Mutations in a minibinder against a fungal ADF-H domain

The surface covered by the binder centered on one helix of the target, an ADF-H domain-containing protein from Agaricomycetes. That helix offered mostly nonpolar and small polar side chains, with the target's N-terminal segment on one side and a charged strand and loop on the other.

Target sequence: MSHTVDIPQSLKDSLRKFRFARRNAGHAALVVKVNKQKLIMEEVEQFDDISPEDLAEELPENSPRYVLLSYELKHSDGRKSFPLVLINWAPTSSEIGLLTLHASAFLDFQSTADVSKVIDIRDGAEGLTKDIIDAKLMGK

Starting binder, a helical minibinder of 76 residues: RSAFEEFFERLAKKLGPKEAAEAAAAAFYTFARMMENNGNNEEEREEYEKLFQQFLKAFEKFQREKRREKLLKRRR

Backbone model:
């Protein structure tokens, strides 16, 4: 099993807290990056309420990120749910060393975050919208 | 020699060849999944495949060099 990039306990604690937080409205996000020099994952920022489109504008155009997203999904019967989605933010304009390191540690991050639903985004902000996320979540 | 080959050769020197190979395999798995899930640009798929082949070539070269260094040590 590869442990090329370390996941600090403080980040594991943040991921757990984020996963078990009670949600009743809005989208929430926890953003993580790989530090190439230290070979560790670092929490960058959390958003308590942010639209997918605004989140996309907060993410770098040329650098990868892991994003744990609590998405407010409105069902046709009027009920809301808050599925967790892992956004693999990997713009094609990223430096190849960073992109490769990010890709190499993705499965370890996914396992630690304990989230099965993944959305890969290579096209930058155009790839992260409400419509795209709704489409990926359809069929529940 | 590509930037990708240089990155993985540096990683192998820093962490050891086993750890670098494991990281490469994990990266390849992730890239393959991304290519399968994103069907909107065949040029990007080919670019990722080319990068992976460049990595494999660099890794094989690194292993040959480490084997040769090991043999030279045994001759002394």
């Amino acid at each position: 099993m590869s442990h090329t990039v370390d996941i600090p306990q403080s980040l594991k604690d943040s991921l757990r807290k984020f996963r078990f937080a009670r949600r009743n409205a809005g989208h929430a996000a926890l953003v993580v990056k790989v530090n190439k020099q230290k070979l560790i994952m670092e929490e960058v920022e959390q958003f308590d309420d942010i639209s997918p489109e605004d989140l996309a504008e907060e993410l770098p155009e040329n650098s990868p990120r892991y994003v744990l997203l609590s998405y407010e999904l409105k069902h046709s019967d009027g009920r809301k749910s808050f599925p967790l989605v892992l956004i693999n933010w990997a713009p094609t304009s990223s430096e190849i060393g960073l992109l490769t390191l990010h890709a190499s540690a993705f499965l370890d991050f996914q396992s630690t975050a304990d989230v099965s639903k993944v959305i890969d985004i290579r096209d930058g902000a155009e790839g992260l919208t409400k419509d795209i996320i709704d489409a990926k979540l359809m069929g529940k | 020699r590509s930037a990708f080959e240089e990155f993985f050769e540096r990683l192998a020197k820093k962490l050891g060849p086993k750890e670098a190979a494991e990281a490469a395999a994990a990266a390849f798995y992730t890239f393959a999944r991304m290519m399968e899930n994103n069907g909107n640009n065949e040029e990007e798929r080919e670019e990722y495949e080319k990068l992976f082949q460049q990595f494999l070539k660099a890794f094989e070269k690194f292993q040959r060099e480490k084997r040769r260094e090991k043999l030279l040590k045994r001759r002394r």

Nothing was measured in the lab, and all structures and outcomes here were computed. Each variant carried one mutation and was compared with the incumbent, the best design up to that point.

At the start, the binder's second helix lay along target residues L99 to L107 and reached across to D120 and R122. Its first helix covered target G97, T100 and L101, and its third met target I96 and R122.

The first variant, A23L, enlarged an alanine in the binder's second helix that touched target T4. It behaved in the model as a greatly improved binder and became the incumbent. The leucine kept T4 and also reached target L101 and S104, while contacts from binder K14 to target L39 and from binder F31 to target T100 dropped away. The larger nonpolar side chain probably filled space between the target's N-terminal segment and its helix that alanine had left open.

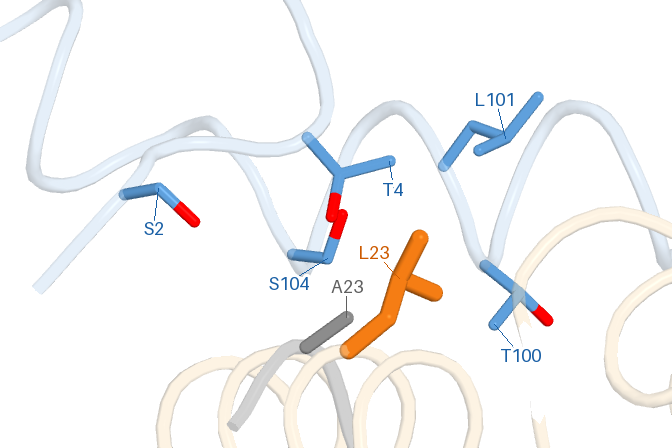
A23L beside target T4, L101 and S104, with the old side chain in gray, the new one in orange and the target's residues in blue. Throughout, dashed lines are the polar contacts of just the one model drawn; the text goes by what most predictions agree on, which may be fewer bonds.

F31Q put a polar amide in place of a second-helix phenylalanine that, in the incumbent, rested against target A103. The predicted outcome for engagement of the target was a large loss. The model could not place this variant with confidence, so it offered no new contacts to read. Glutamine was presumably a poor substitute for a broad nonpolar ring at the center of the interface.

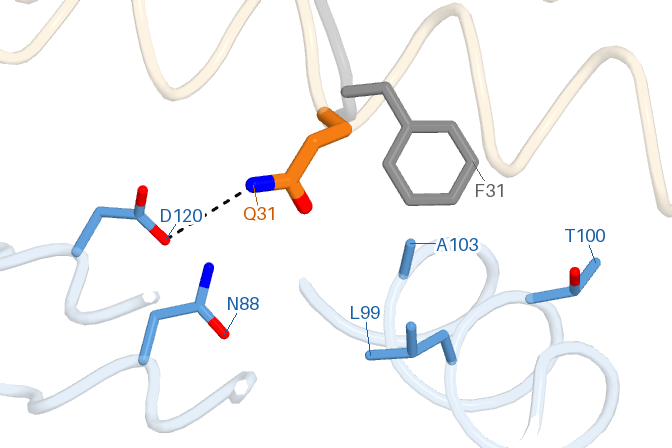
F31Q with target L99, T100 and A103.

N38H changed an asparagine in the loop after the binder's second helix, where it only grazed target D120 and K136. The variant's predicted affinity was much higher than the incumbent's, and it took over, carrying both A23L and N38H into the variants that followed. The histidine itself made no lasting contact with the target. Elsewhere, binder N37 gained a hydrogen bond to the backbone of target D120, binder A3 met target I96, and binder F31 regained target T100. Binder L23, A27 and L51 lost target L101, T100 and I96, respectively. The benefit may have come from a better-seated loop, though the contacts did not establish this.

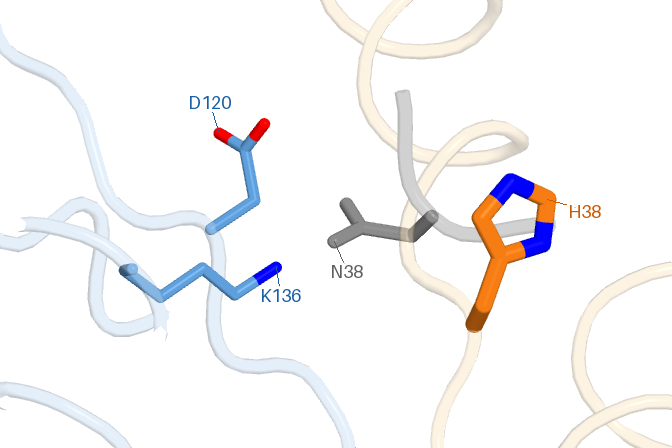
N38H with target D120 and K136.

T30D replaced a second-helix threonine that hydrogen-bonded to the backbone of target A103 and lay against A103 and F106. The mutation was a large loss for predicted binding, and no reliable complex emerged. Aspartate lacks both threonine's methyl group and its hydroxyl donor, and it would probably have buried a negative charge against a largely nonpolar patch.

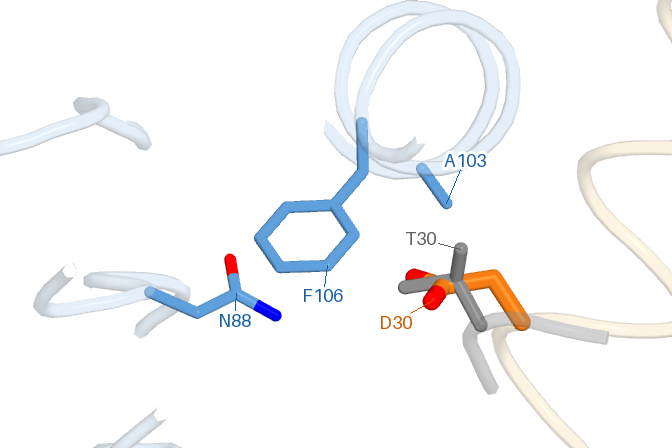
T30D with target N88, A103 and F106.

E44S shortened a glutamate in the binder's third helix. The glutamate lay against target R122 and D123, forming a salt bridge with the arginine while sitting close to the aspartate's like charge. The variant behaved as a compromised binder in the prediction. Serine only brushed R122, and the backbone hydrogen bond from binder M34 to that arginine disappeared amid other small rearrangements. Any relief from repulsion by D123 apparently failed to make up for losing a side chain long enough to lie along R122.

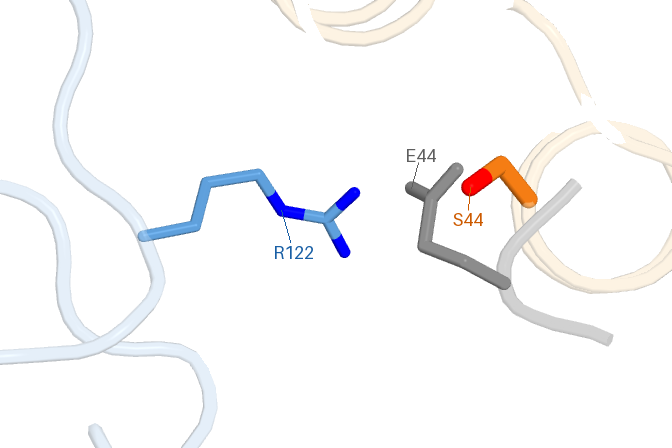
E44S with target R122, showing the old binder laid onto the new pose.

F31S put a small polar residue in place of the binder phenylalanine that now touched target L99, T100 and A103. The computed outcome for engagement was a large loss, with no dependable placement on the target. Since glutamine had fared similarly, the position seemed to need nonpolar bulk, although these variants could not show whether it had to be aromatic.

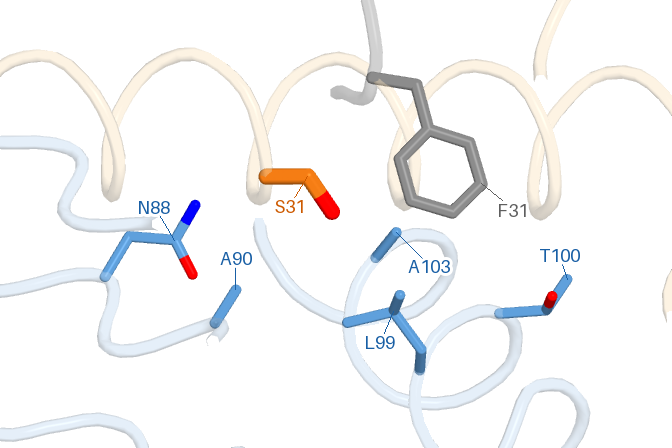
F31S laid onto the earlier design's pose, with target L99, T100 and A103.

L51Y enlarged a third-helix leucine that touched target T92. The variant's modelled affinity was far lower than the incumbent's. The tyrosine reached target I96 and L99 instead, and binder L15 and H38 picked up target L39 and R122. However, binder F31 lost target T100, and the hydrogen bonds from binder M34 to target R122 and from binder N37 to the backbone of target D120 both went. The ring may have wedged against the target helix and unseated its neighbors, so that new contacts came at the expense of more useful ones.

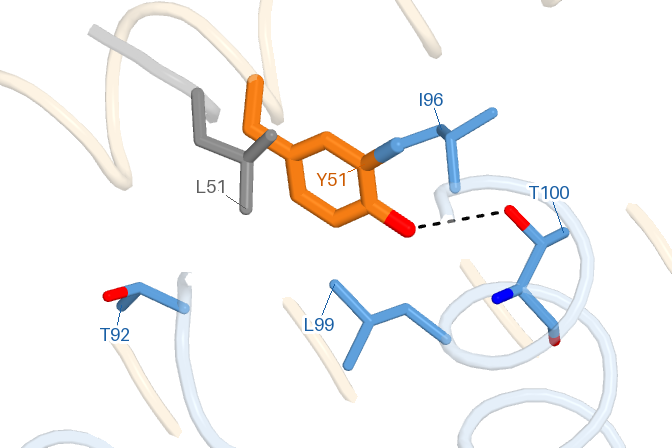
L51Y with target T92, I96 and L99.

F7Q replaced a phenylalanine in the binder's first helix that covered target G97, T100 and L101. This was a heavy loss for predicted binding, and the model found no convincing docking arrangement. Glycine has no side chain, so it leaves a flat place on a helix where a ring can lie close. A flexible, polar glutamine probably could not match that fit.

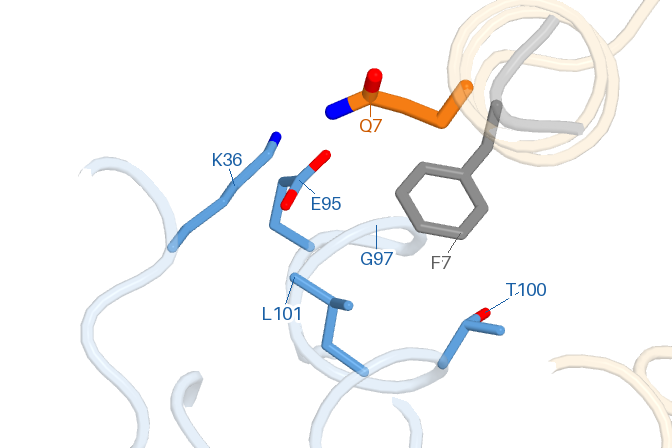
F7Q laid onto the earlier design's pose, with target G97, T100 and L101.

T30F returned to the binder threonine that touched target F106 and hydrogen-bonded to the backbone of target A103. The variant behaved in the model as a severely compromised binder, with its position on the target left uncertain. Phenylalanine could not make the side-chain hydrogen bond and was probably too large for the space. Together with T30D, this suggested a site suited to a small, uncharged hydrogen-bond donor.

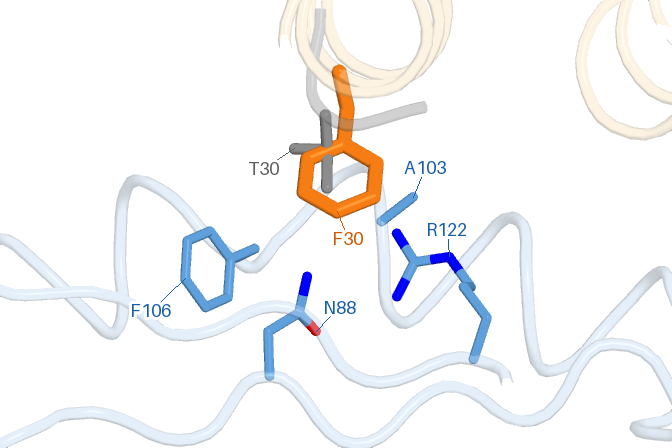
T30F with target N88, A103 and F106.

E44Y exchanged the binder glutamate beside target R122 and D123 for an uncharged aromatic residue. The predicted outcome for engagement was essentially no change, and the incumbent kept E44. Tyrosine lay against R122 without the salt bridge or the like-charge approach to D123. Binder F4, L23 and A27 gained contacts on the target helix, while binder A3 and F31 lost some. Set beside E44S, this suggested that covering the arginine mattered more than carrying a charge, perhaps because a ring can also lie favorably against arginine.

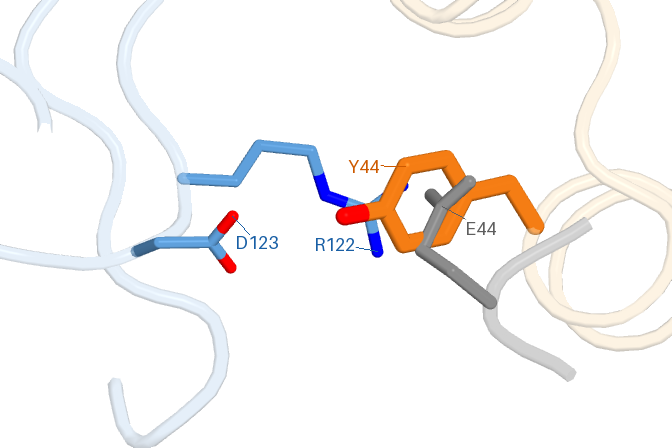
E44Y with target R122 and D123, showing the old binder laid onto the new pose.

R33V replaced a second-helix arginine that lay against target F106 and formed a salt bridge with target D120. The variant's expected affinity fell far below the incumbent's, and no trustworthy complex was obtained. Valine kept some nonpolar character, but it had neither the charge nor, presumably, the reach to serve both target residues.

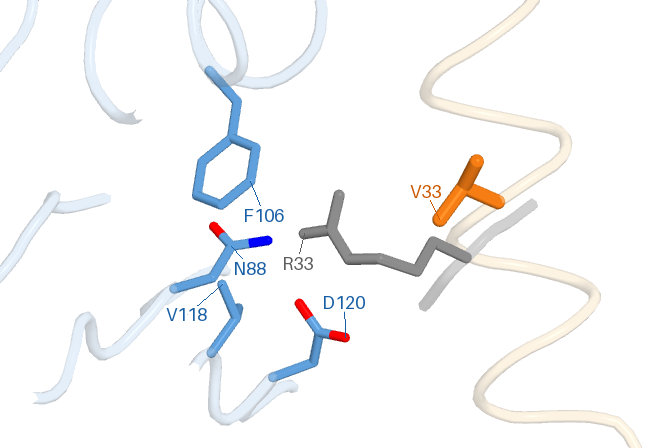
R33V with target F106, V118 and D120.

R33G removed the same binder side chain altogether, taking away the group that bridged target F106 and D120. It was a large loss for computed binding, and the model again settled on no clear placement. Besides forfeiting the likely benefit of those interactions, glycine may have loosened the binder's main contact helix.

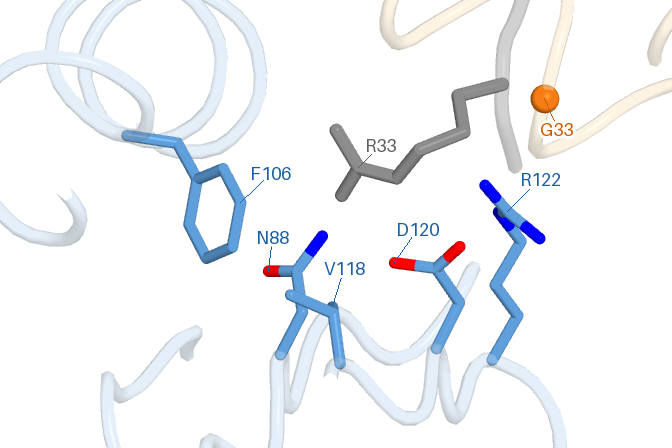
R33G with target F106, V118 and D120.

E47K reversed the charge of a third-helix glutamate that touched target T92. The variant behaved as a much poorer binder in the prediction. The lysine held no consistent contact with the target, binder E44 lost its close packing with target R122, and binder N37 lost its hydrogen bond to the backbone of target D120. A positive charge may have been unwelcome on the helix facing R122, though the lost T92 contact alone hardly explained so large an effect.

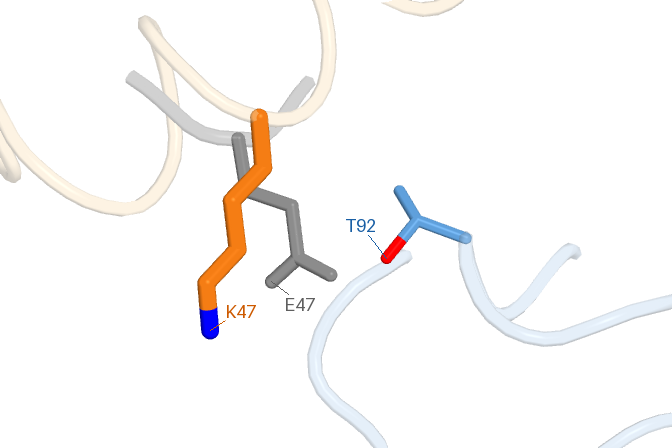
E47K with target T92.

F4V shrank a first-helix phenylalanine that rested on target I96. The modelled outcome for engagement was a large loss. Valine still touched I96, but neighboring binder A3 no longer did, and the hydrogen bonds from binder M34 and N37 to target R122 and the D120 backbone were lost. The ring may have helped set the angle of the whole binder, which would account for changes so far from the mutation.

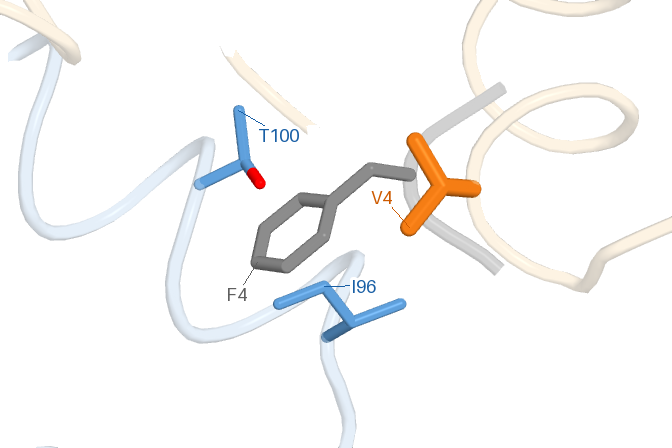
F4V with target I96 and T100.

M34F changed a second-helix methionine that lay against target A90 and D120 and hydrogen-bonded through its backbone to target R122. Predicted affinity was much lower than for the incumbent, and the variant could not be docked with any certainty. Methionine is slender and can bend to follow a surface, whereas a rigid ring probably did not fit beside the target's strand.

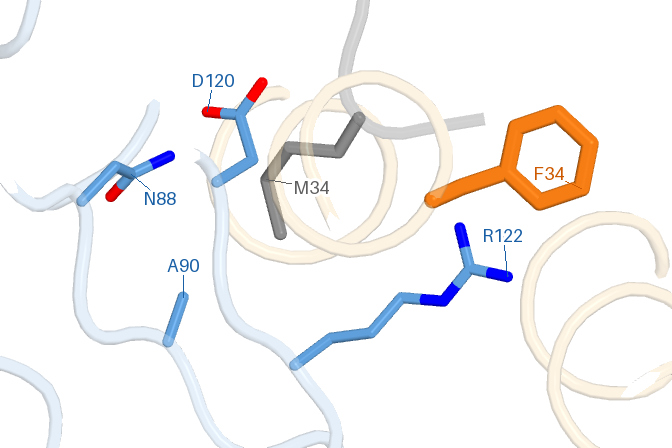
M34F laid onto the earlier design's pose, with target A90, D120 and R122.

F7W put a larger aromatic in place of the binder ring over target G97, T100 and L101. It was a large loss for predicted binding and left no credible bound arrangement. With both glutamine and tryptophan disfavored, the site appeared to select for size and shape as well as nonpolar character.

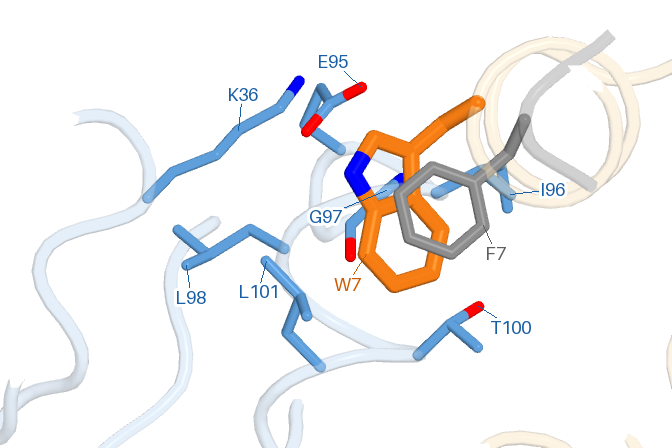
F7W laid onto the earlier design's pose, with target G97, T100 and L101.

A26G removed the methyl group of a second-helix alanine that touched target S2 and S104. The variant behaved computationally as a badly compromised binder. Glycine made only glancing contact with target A103 and S104. Binder L15 gained target L39, but binder E44 lost target D123, and the M34 and N37 hydrogen bonds to target R122 and the D120 backbone disappeared. The methyl probably both filled a tight space and steadied the helix.

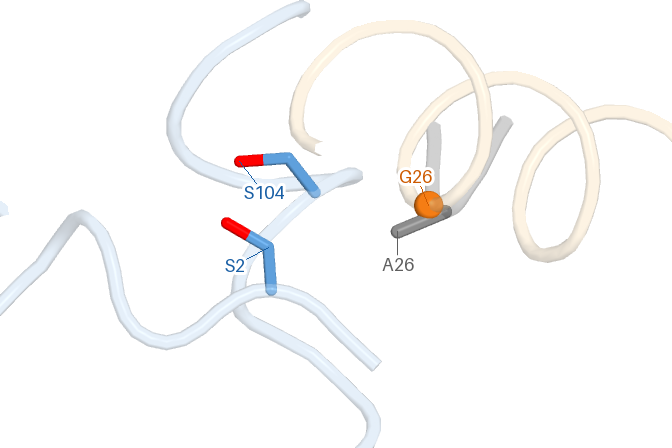
A26G with target S2 and S104.

R33I placed a branched nonpolar residue at the binder position that touched target F106 and paired with target D120. The predicted outcome for engagement was a large loss. The binder shifted on the target, bringing the isoleucine to target R122 and binder F7 to target K36, while binder F31 left target L99 and T100 and binder A3 left target I96. As with valine and glycine, removing the long, charged side chain seemed to take away an anchor for the binder's position.

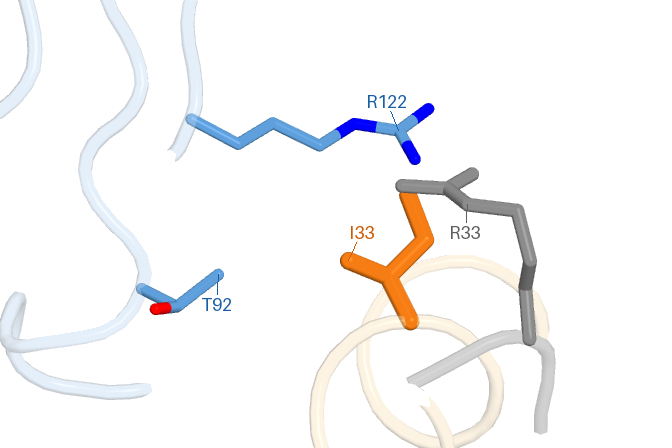
R33I with target T92 and R122, showing the old binder laid onto the new pose.

F4L substituted leucine for the binder phenylalanine on target I96. The variant's computed affinity was far below the incumbent's. Leucine kept I96, binder K14 gained a hydrogen bond to the backbone of target Q37, and binder L15 met target L39. Yet the contact between binder A3 and target I96 was lost, along with the same M34 and N37 hydrogen bonds as in F4V. Touching I96 was evidently not enough, and the ring's bulk or flat shape probably helped seat the binder.

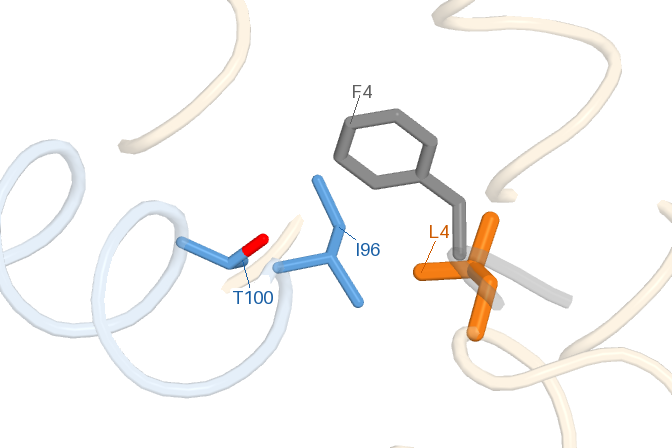
F4L with target I96 and T100.

The best design overall carried A23L and N38H. It was predicted to bind far better than the starting design, and its interface was modelled with confidence.

Final binder: RSAFEEFFERLAKKLGPKEAAELAAAAFYTFARMMENHGNNEEEREEYEKLFQQFLKAFEKFQREKRREKLLKRRR

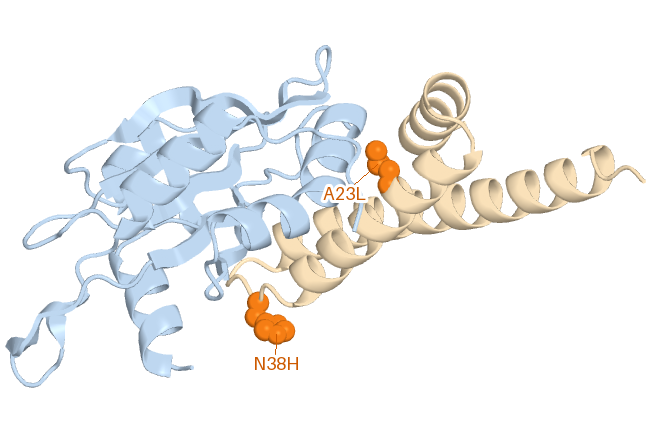
The whole final complex, with the target in pale blue, the binder in pale orange and the side chains that differ from the start as orange spheres.

On the target helix, the predictions favored closely fitted nonpolar side chains: binder F4 on target I96, F7 over target G97, T100 and L101, and F31 on target L99, T100 and A103. Near target S104, they favored leucine over alanine at binder position 23 and alanine over glycine at 26. Binder T30 supplied a small hydrogen-bond donor for the backbone of target A103.

On the charged side, they favored arginine at binder position 33 to span target F106 and D120, flexible methionine at 34, and a long side chain at 44, either glutamate or tyrosine, against target R122. Histidine was preferred to asparagine at binder position 38, apparently indirectly. The hydrogen bonds from binder M34 and N37 to target R122 and D120 were worth watching, since several disfavored variants lost them. The predictions argued against polar replacements at binder positions 7 and 31, smaller aliphatic residues at 4, larger rings at 7, 30, 34 and 51, a negative charge at 30, a positive charge at 47, and glycine or branched nonpolar residues at 33.